Target, the beta subunit of a C-deglycosylation enzyme from Micrococcales: MTLAALRDDALSSTADGFALRLSLPWIRSLPLASLEAVEVVVDGERVDRLRIALGDRLLDPAALRQEPTWWFLQDRVVLRGARMLSPGVHDVAVSFRLAIPYLQAGPDGPLTLPFRIERSLGLDAAATHPSVSRDVA

Starting design, a 91-residue minibinder: HHLSDEELLRLMDRFMQRIARYMQQRGGGEPSDEEAEQFRREFELLHEHDPEGAAEVSWEEFRAALGDPKKMKKIIARMIPRMFEYLNRRQ

Predicted starting complex, target first:
């Protein structure tokens, strides 16, 4: 079992920027709406106007609150930025909160846990292990 | 105490569920000796697998928070992500 939030192949190029695939670093599948306050930093520079790709749709991160989709343990949320990246290795940090709906500890709503994951990732690197992961859609 | 990654994840899940149920049921009361001992055993087992997390939150801090949901939320937010970071580094 792997809990790596950013796998070796998480960073890929797109026609107009990059995609960063975020794996769920939790022990149970969660509603996609549980992903809050996501931010990405690449090579020390914060990525402006981060989007979430759900199939053919591009959403603002705040719009995830309204999505009925689930984030299954093996699947990855696709983050999109409009910044073109050079070939090679980049320093990537992703920060976010996970709201845990089955852990209701008082009147302020579910328990919310902050995460920050930092890795050096090769752009368009191949996966080091076979995977059945899908992109959350 | 040599839990597999899967066993450790299950323990973390049970521990957090027990905390949540306790907070819902008690609303800020002192735990009984039996409740406190069960939390202590689970807390110690979790921290044997994550020395950095043990440095973040002592048992005394954790126990004092059992009666205060706001304090407990802050303690879990300090403790649990570090345990996931530890598990992630083992891979």

The target site is mostly loops, around Leu3, Trp26 and Leu103, beside a strand running from Thr112 to Arg116. The binder meets it with helices 1 and 5. All structures and binding outcomes here come from computation, not experiment. Each mutant carries replacements in the binder and is compared with the baseline, the best design up to that point.

Problem: Is the methionine 16 to glutamate mutant predicted to outperform the baseline?

Solution: No, it underperforms. Met16, in helix 1, rests against the target's Leu103, and the mutant has no reliable modelled pose. A charge is probably unwelcome against this hydrophobic side chain.

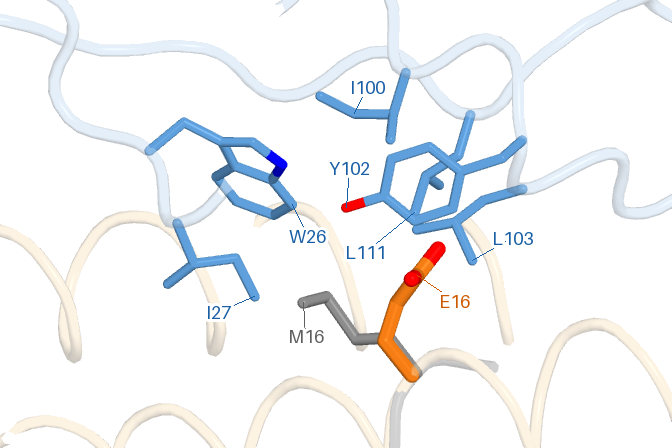
Methionine 16 to glutamate, laid onto the baseline pose near target Trp26 and Leu103, with the old side chain gray, the new one orange and target residues blue. Dashes in these pictures mark polar contacts in a single prediction; the text goes by what most predictions agree on, which may be fewer bonds.

Problem: Is predicted binding worse or better with alanine 20 to methionine?

Solution: Far better. Ala20, in helix 1, reaches only the target's Leu103, while methionine also reaches Gln104 and Ala105. The binder's Met12 gains contact with target Trp26 too. The longer nonpolar side chain likely fills space that alanine leaves empty. This mutant becomes the baseline.

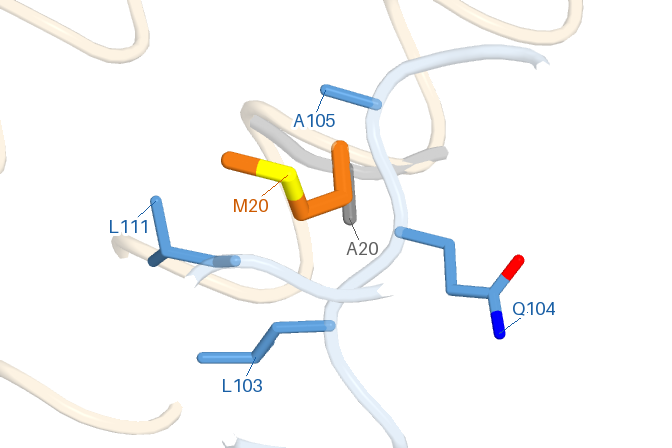
Alanine 20 to methionine, with target Leu103, Gln104 and Ala105.

Problem: Does the glutamate 85 to serine mutant retain less predicted affinity than the baseline?

Solution: Yes, far less. Either residue at this helix 5 position only grazes the target's Arg116, so direct contact explains little. Glutamate may offer a longer-range attraction to the arginine. The binder's Met12 also loses contact with target Trp26.

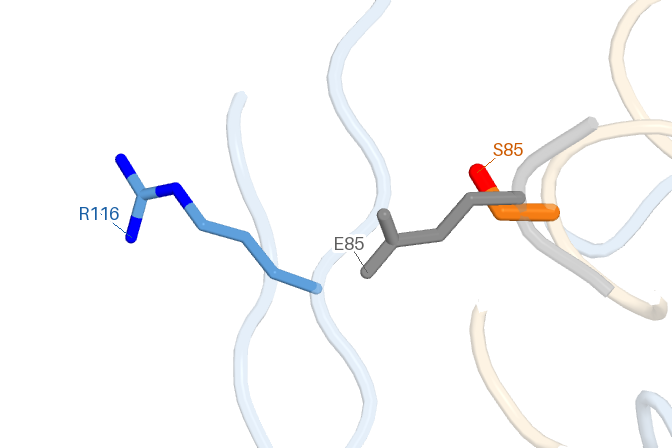
Glutamate 85 to serine, with target Arg116.

Problem: With methionine 16 to leucine and isoleucine 76 to proline, is the mutant expected to outperform the baseline?

Solution: No, it falls far behind. The original residues lie against target Leu103 and Leu111, respectively, and the mutant's placement is uncertain. Proline could disrupt helix 5, since it cannot donate a backbone hydrogen bond, but the two effects cannot be separated.

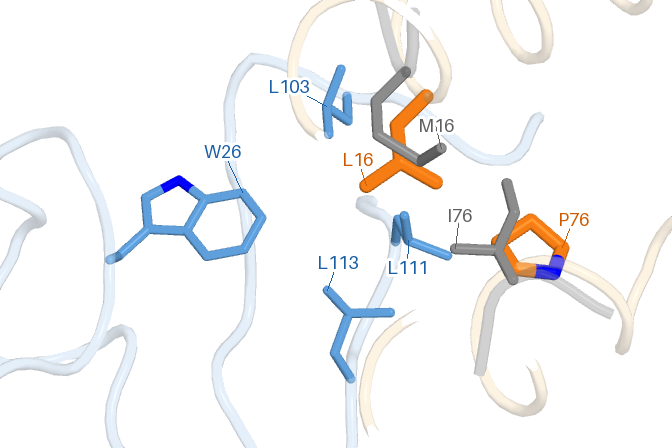
Methionine 16 to leucine and isoleucine 76 to proline, with target Leu103 and Leu111.

Problem: Is modelled binding worse or better with glutamate 85 to valine?

Solution: Worse. Valine brushes the target's Arg116 and Ile117. The binder's Asp5 gains contact with target Leu3, but its Met12, Met20 and Lys73 lose Trp26, Gln104 and Leu111, respectively. Serine and valine both remove the negative charge, which suggests that it matters here.

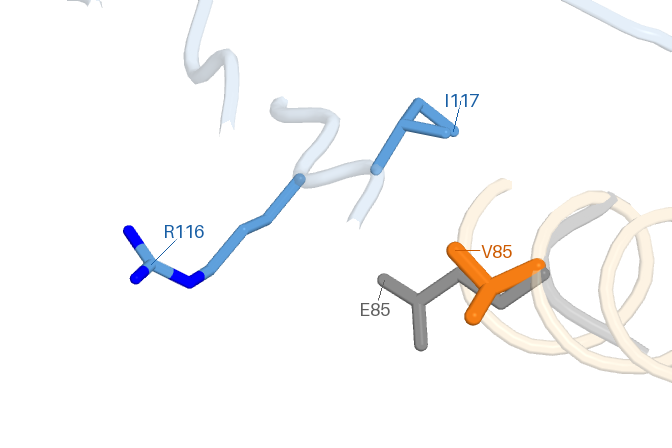
Glutamate 85 to valine, with target Arg116 and Ile117.

Problem: Does leucine 87 to glutamate leave less predicted affinity than the baseline has?

Solution: Yes, much less. Leu87, late in helix 5, sits against the target's Leu3, and the mutant cannot be placed with confidence. A carboxylate is probably a poor substitute in this leucine pairing.

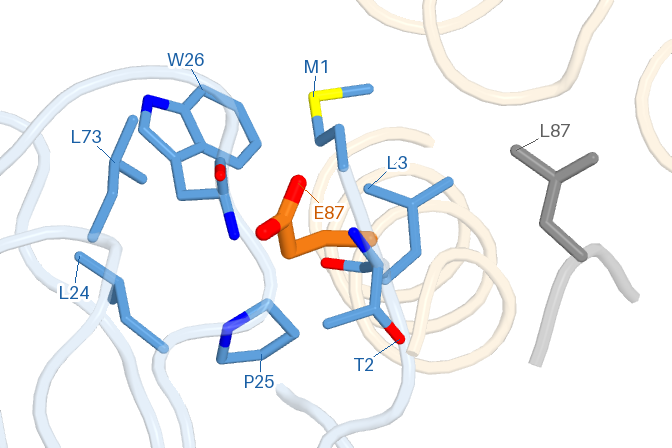
Leucine 87 to glutamate, laid onto the baseline pose near target Leu3, Pro25 and Trp26.

Problem: Is a mutant with methionine 12 to phenylalanine and aspartate 13 to valine predicted to outperform the baseline?

Solution: No, it does far worse. In helix 1, Met12 touches target Trp26 and Ile27, while Asp13 touches Ile27, forms a salt bridge with Arg28 and hydrogen-bonds to Tyr102. No dependable pose emerges. Valine cannot make those polar bonds and phenylalanine may crowd Trp26, so either could be responsible.

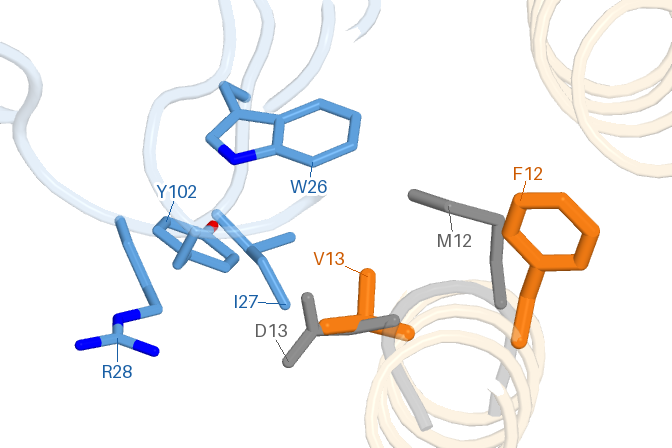
Methionine 12 to phenylalanine and aspartate 13 to valine, with target Trp26, Ile27, Arg28 and Tyr102.

Problem: Is computed binding worse or better with leucine 9 to tyrosine and phenylalanine 84 to leucine?

Solution: Far worse. Leu9, in helix 1, meets target Leu3 and Ile27, and Phe84, in helix 5, meets Pro25, Trp26 and Phe115. The mutant's pose is unresolved. Tyrosine may be too bulky or leucine too small, but neither is tested alone.

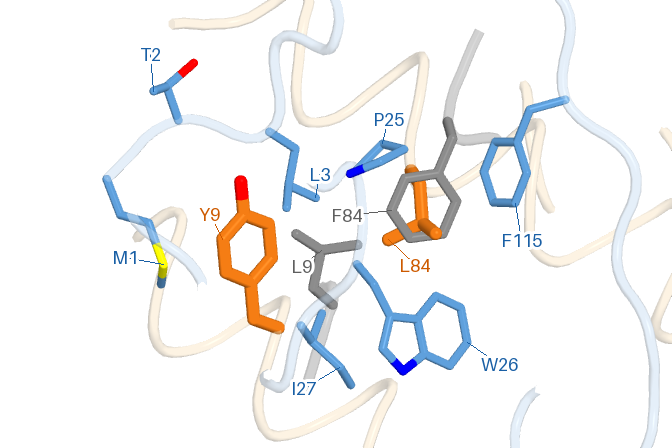
Leucine 9 to tyrosine and phenylalanine 84 to leucine, with target Leu3, Pro25, Trp26, Ile27 and Phe115.

Problem: Is the lysine 73 to leucine mutant expected to retain less affinity than the baseline?

Solution: Yes, far less. Lys73, in helix 5, lies along target Ala105 and Leu111, and the mutant has no trustworthy pose. Leucine probably lacks the reach, and it has no amino group for the hydrogen bond that lysine makes to the Ala105 backbone in the starting design.

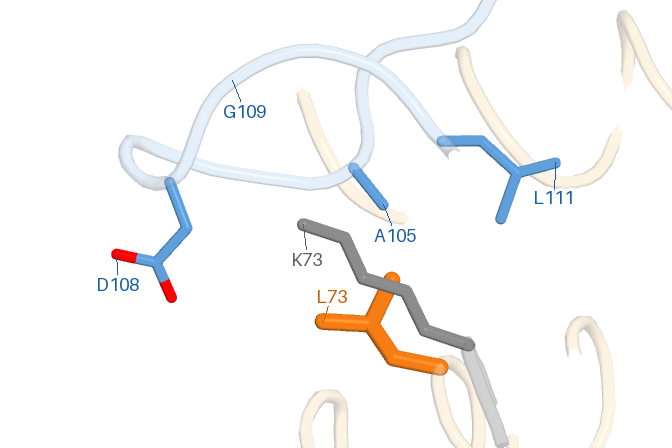
Lysine 73 to leucine, with target Ala105, Asp108, Gly109 and Leu111.

Problem: Do methionine 12 to leucine and isoleucine 80 to phenylalanine together outperform the baseline in predicted binding?

Solution: No, they underperform by a wide margin. Both original residues touch the target's Trp26, with Met12 also on Ile27 and Ile80, from helix 5, on Leu113. The mutant's position is uncertain. Both replacements are hydrophobic, so shape may be the trouble at one or both sites.

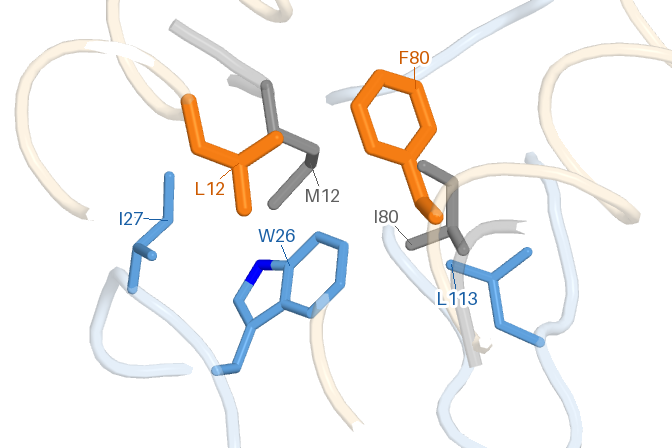
Methionine 12 to leucine and isoleucine 80 to phenylalanine, with target Trp26, Ile27 and Leu113.

Problem: Is predicted binding worse or better with leucine 9 to methionine?

Solution: Worse. Methionine keeps leucine's contacts with target Leu3 and Ile27, and the binder's Asp13 even gains packing against Tyr102. The contacts do not explain the drop, though branched leucine may fit more snugly.

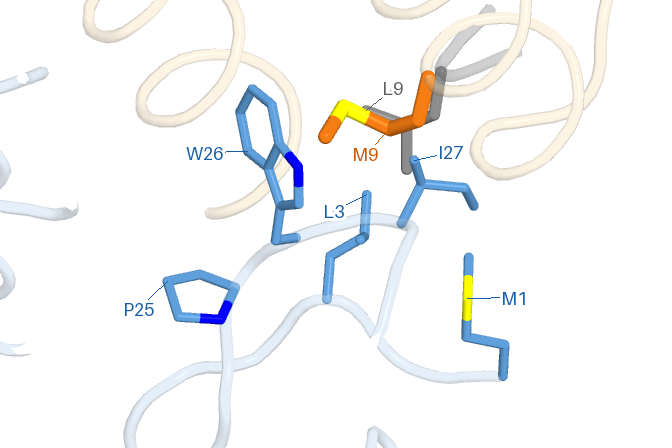
Leucine 9 to methionine, with target Leu3 and Ile27.

Problem: Does the glutamine 24 to arginine mutant retain less modelled affinity than the baseline?

Solution: No, it holds more. Gln24, in helix 1, hardly reaches the target's Gln104. Arginine hydrogen-bonds to that residue's backbone and leans on Ala105, so its length and hydrogen-bond donors appear to suit this loop. The replacement joins Met20 in the baseline.

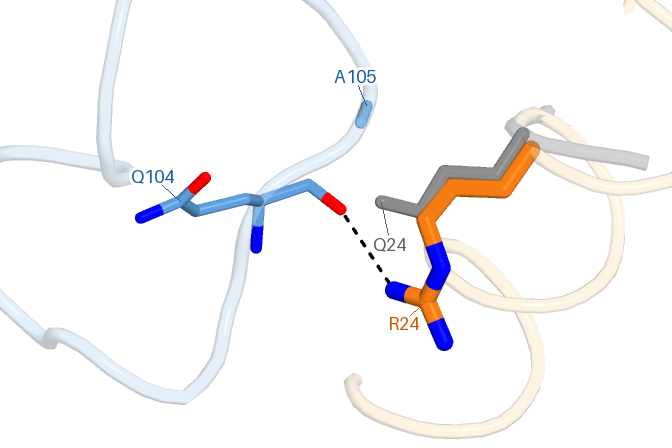
Glutamine 24 to arginine, with target Gln104 and Ala105.

Problem: With lysine 70 to arginine and asparagine 88 to glutamine, is the mutant predicted to outperform the baseline?

Solution: Yes, it outperforms. In helix 5, Lys70 only skims the target's Asp108, whereas arginine packs against it and forms a salt bridge. Position 88 stays in faint contact with target Leu3 and Ala5. The binder's Met20, Arg24 and Pro69 gain packing against Leu111, Gln104 and Gly106, respectively. The salt bridge is a plausible contributor, but neither replacement is isolated. Both enter the baseline.

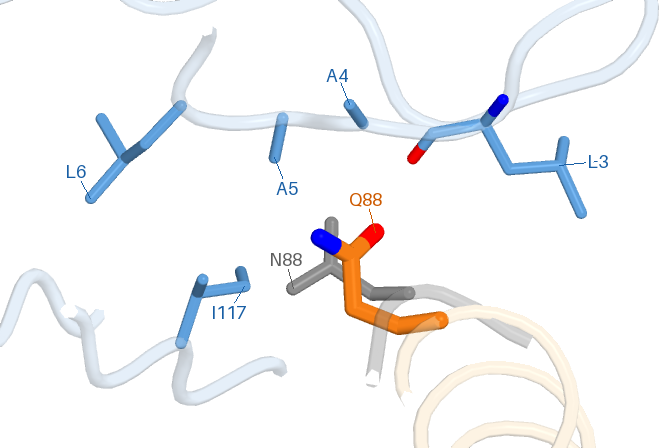
Asparagine 88 to glutamine, with target Leu3, Ala4 and Ala5.

Problem: Is expected binding worse or better with glutamate 6 to valine and leucine 9 to methionine?

Solution: Much worse. Glu6, in helix 1, touches the target's Met1, while valine finds no lasting partner. Met9 adds target Trp26 to its contacts, as does the binder's Met16, and Gln88 hydrogen-bonds to the target's Ala5 backbone. However, the binder's Met12 loses Trp26 and its Arg24 loses packing against Gln104 and Ala105. Met9 is unfavorable in an earlier baseline, but its share here is unclear.

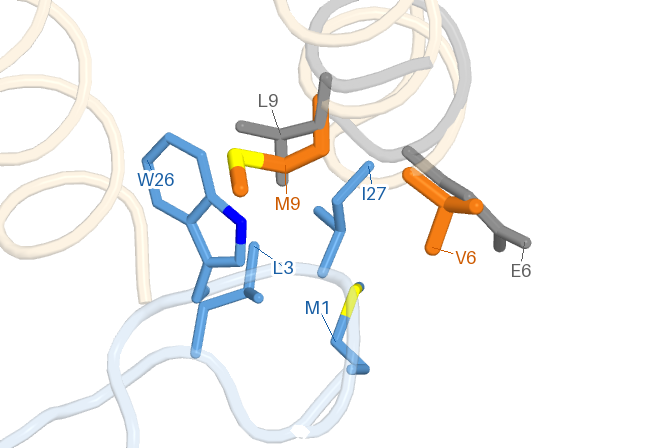
Glutamate 6 to valine and leucine 9 to methionine, with target Met1, Leu3, Trp26 and Ile27.

Problem: Does glutamine 17 to methionine leave less computed affinity than the baseline has?

Solution: Yes, far less. Gln17, in helix 1, touches target Tyr102 and Leu103, and methionine keeps only Leu103. Despite gains elsewhere, the binder's Met20 loses target Leu111, and its Arg24 loses packing against Gln104 and Ala105. The polar amide may help seat the helix along this loop.

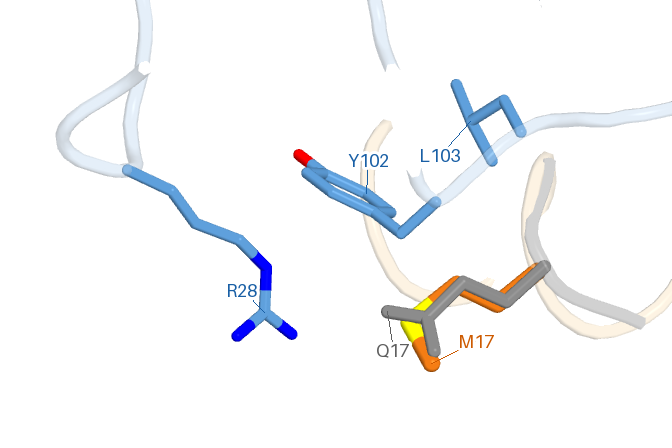
Glutamine 17 to methionine, with target Arg28, Tyr102 and Leu103.

Problem: Is glutamate 6 to valine alone predicted to outperform the baseline?

Solution: No, it underperforms badly, even without Met9. Valine touches the target's Met1 here, so losing that contact cannot explain both Val6 mutants. In both, the binder's Met12 loses target Trp26 and its Arg24 loses packing against Gln104. Valine, which favors helices less than glutamate does, may unsettle helix 1.

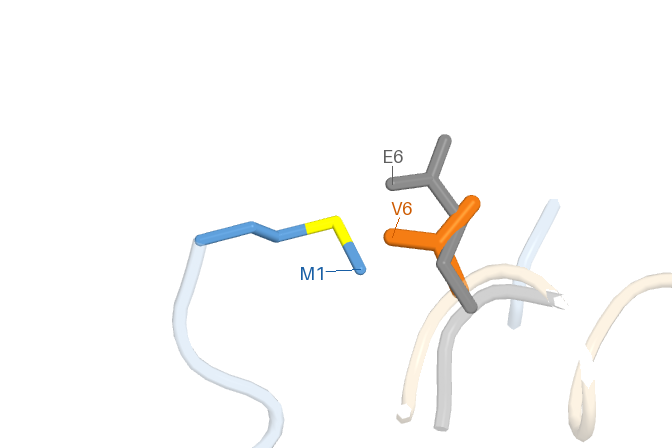
Glutamate 6 to valine, with target Met1.

The best design overall carries Met20, Arg24, Arg70 and Gln88. It has a confidently modelled interface and is predicted to bind far better than the starting design.

Final design: HHLSDEELLRLMDRFMQRIMRYMRQRGGGEPSDEEAEQFRREFELLHEHDPEGAAEVSWEEFRAALGDPRKMKKIIARMIPRMFEYLQRRQ

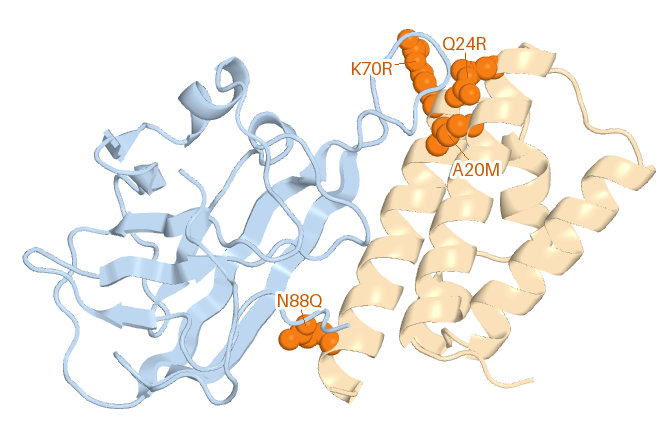
The final complex, with the target pale blue, the binder pale orange and the side chains that differ from the start as orange spheres.

The predictions favor a well-fitted hydrophobic center. The binder's Leu9, Met12, Ile80, Phe84 and Leu87 cover the target's patch around Leu3 and Trp26, while its Met16, Met20 and Ile76 cover Leu103 and Leu111. Position 20 does better with methionine's reach than with alanine. Evidence for positions 12, 13, 76, 80 and 84 comes only from contacts and paired replacements.

Around that center, the models favor polar side chains on the binder: Asp13 facing target Arg28 and Tyr102, Gln17 beside Tyr102, Arg24 and Lys73 donating hydrogen bonds to the loop backbone, and probably Arg70 opposite Asp108. They disfavor glutamate at binder positions 16 and 87, methionine at position 9, and the nonpolar substitutes tried for Gln17 and Lys73. They also favor keeping Glu6 and Glu85, however modest their contacts look.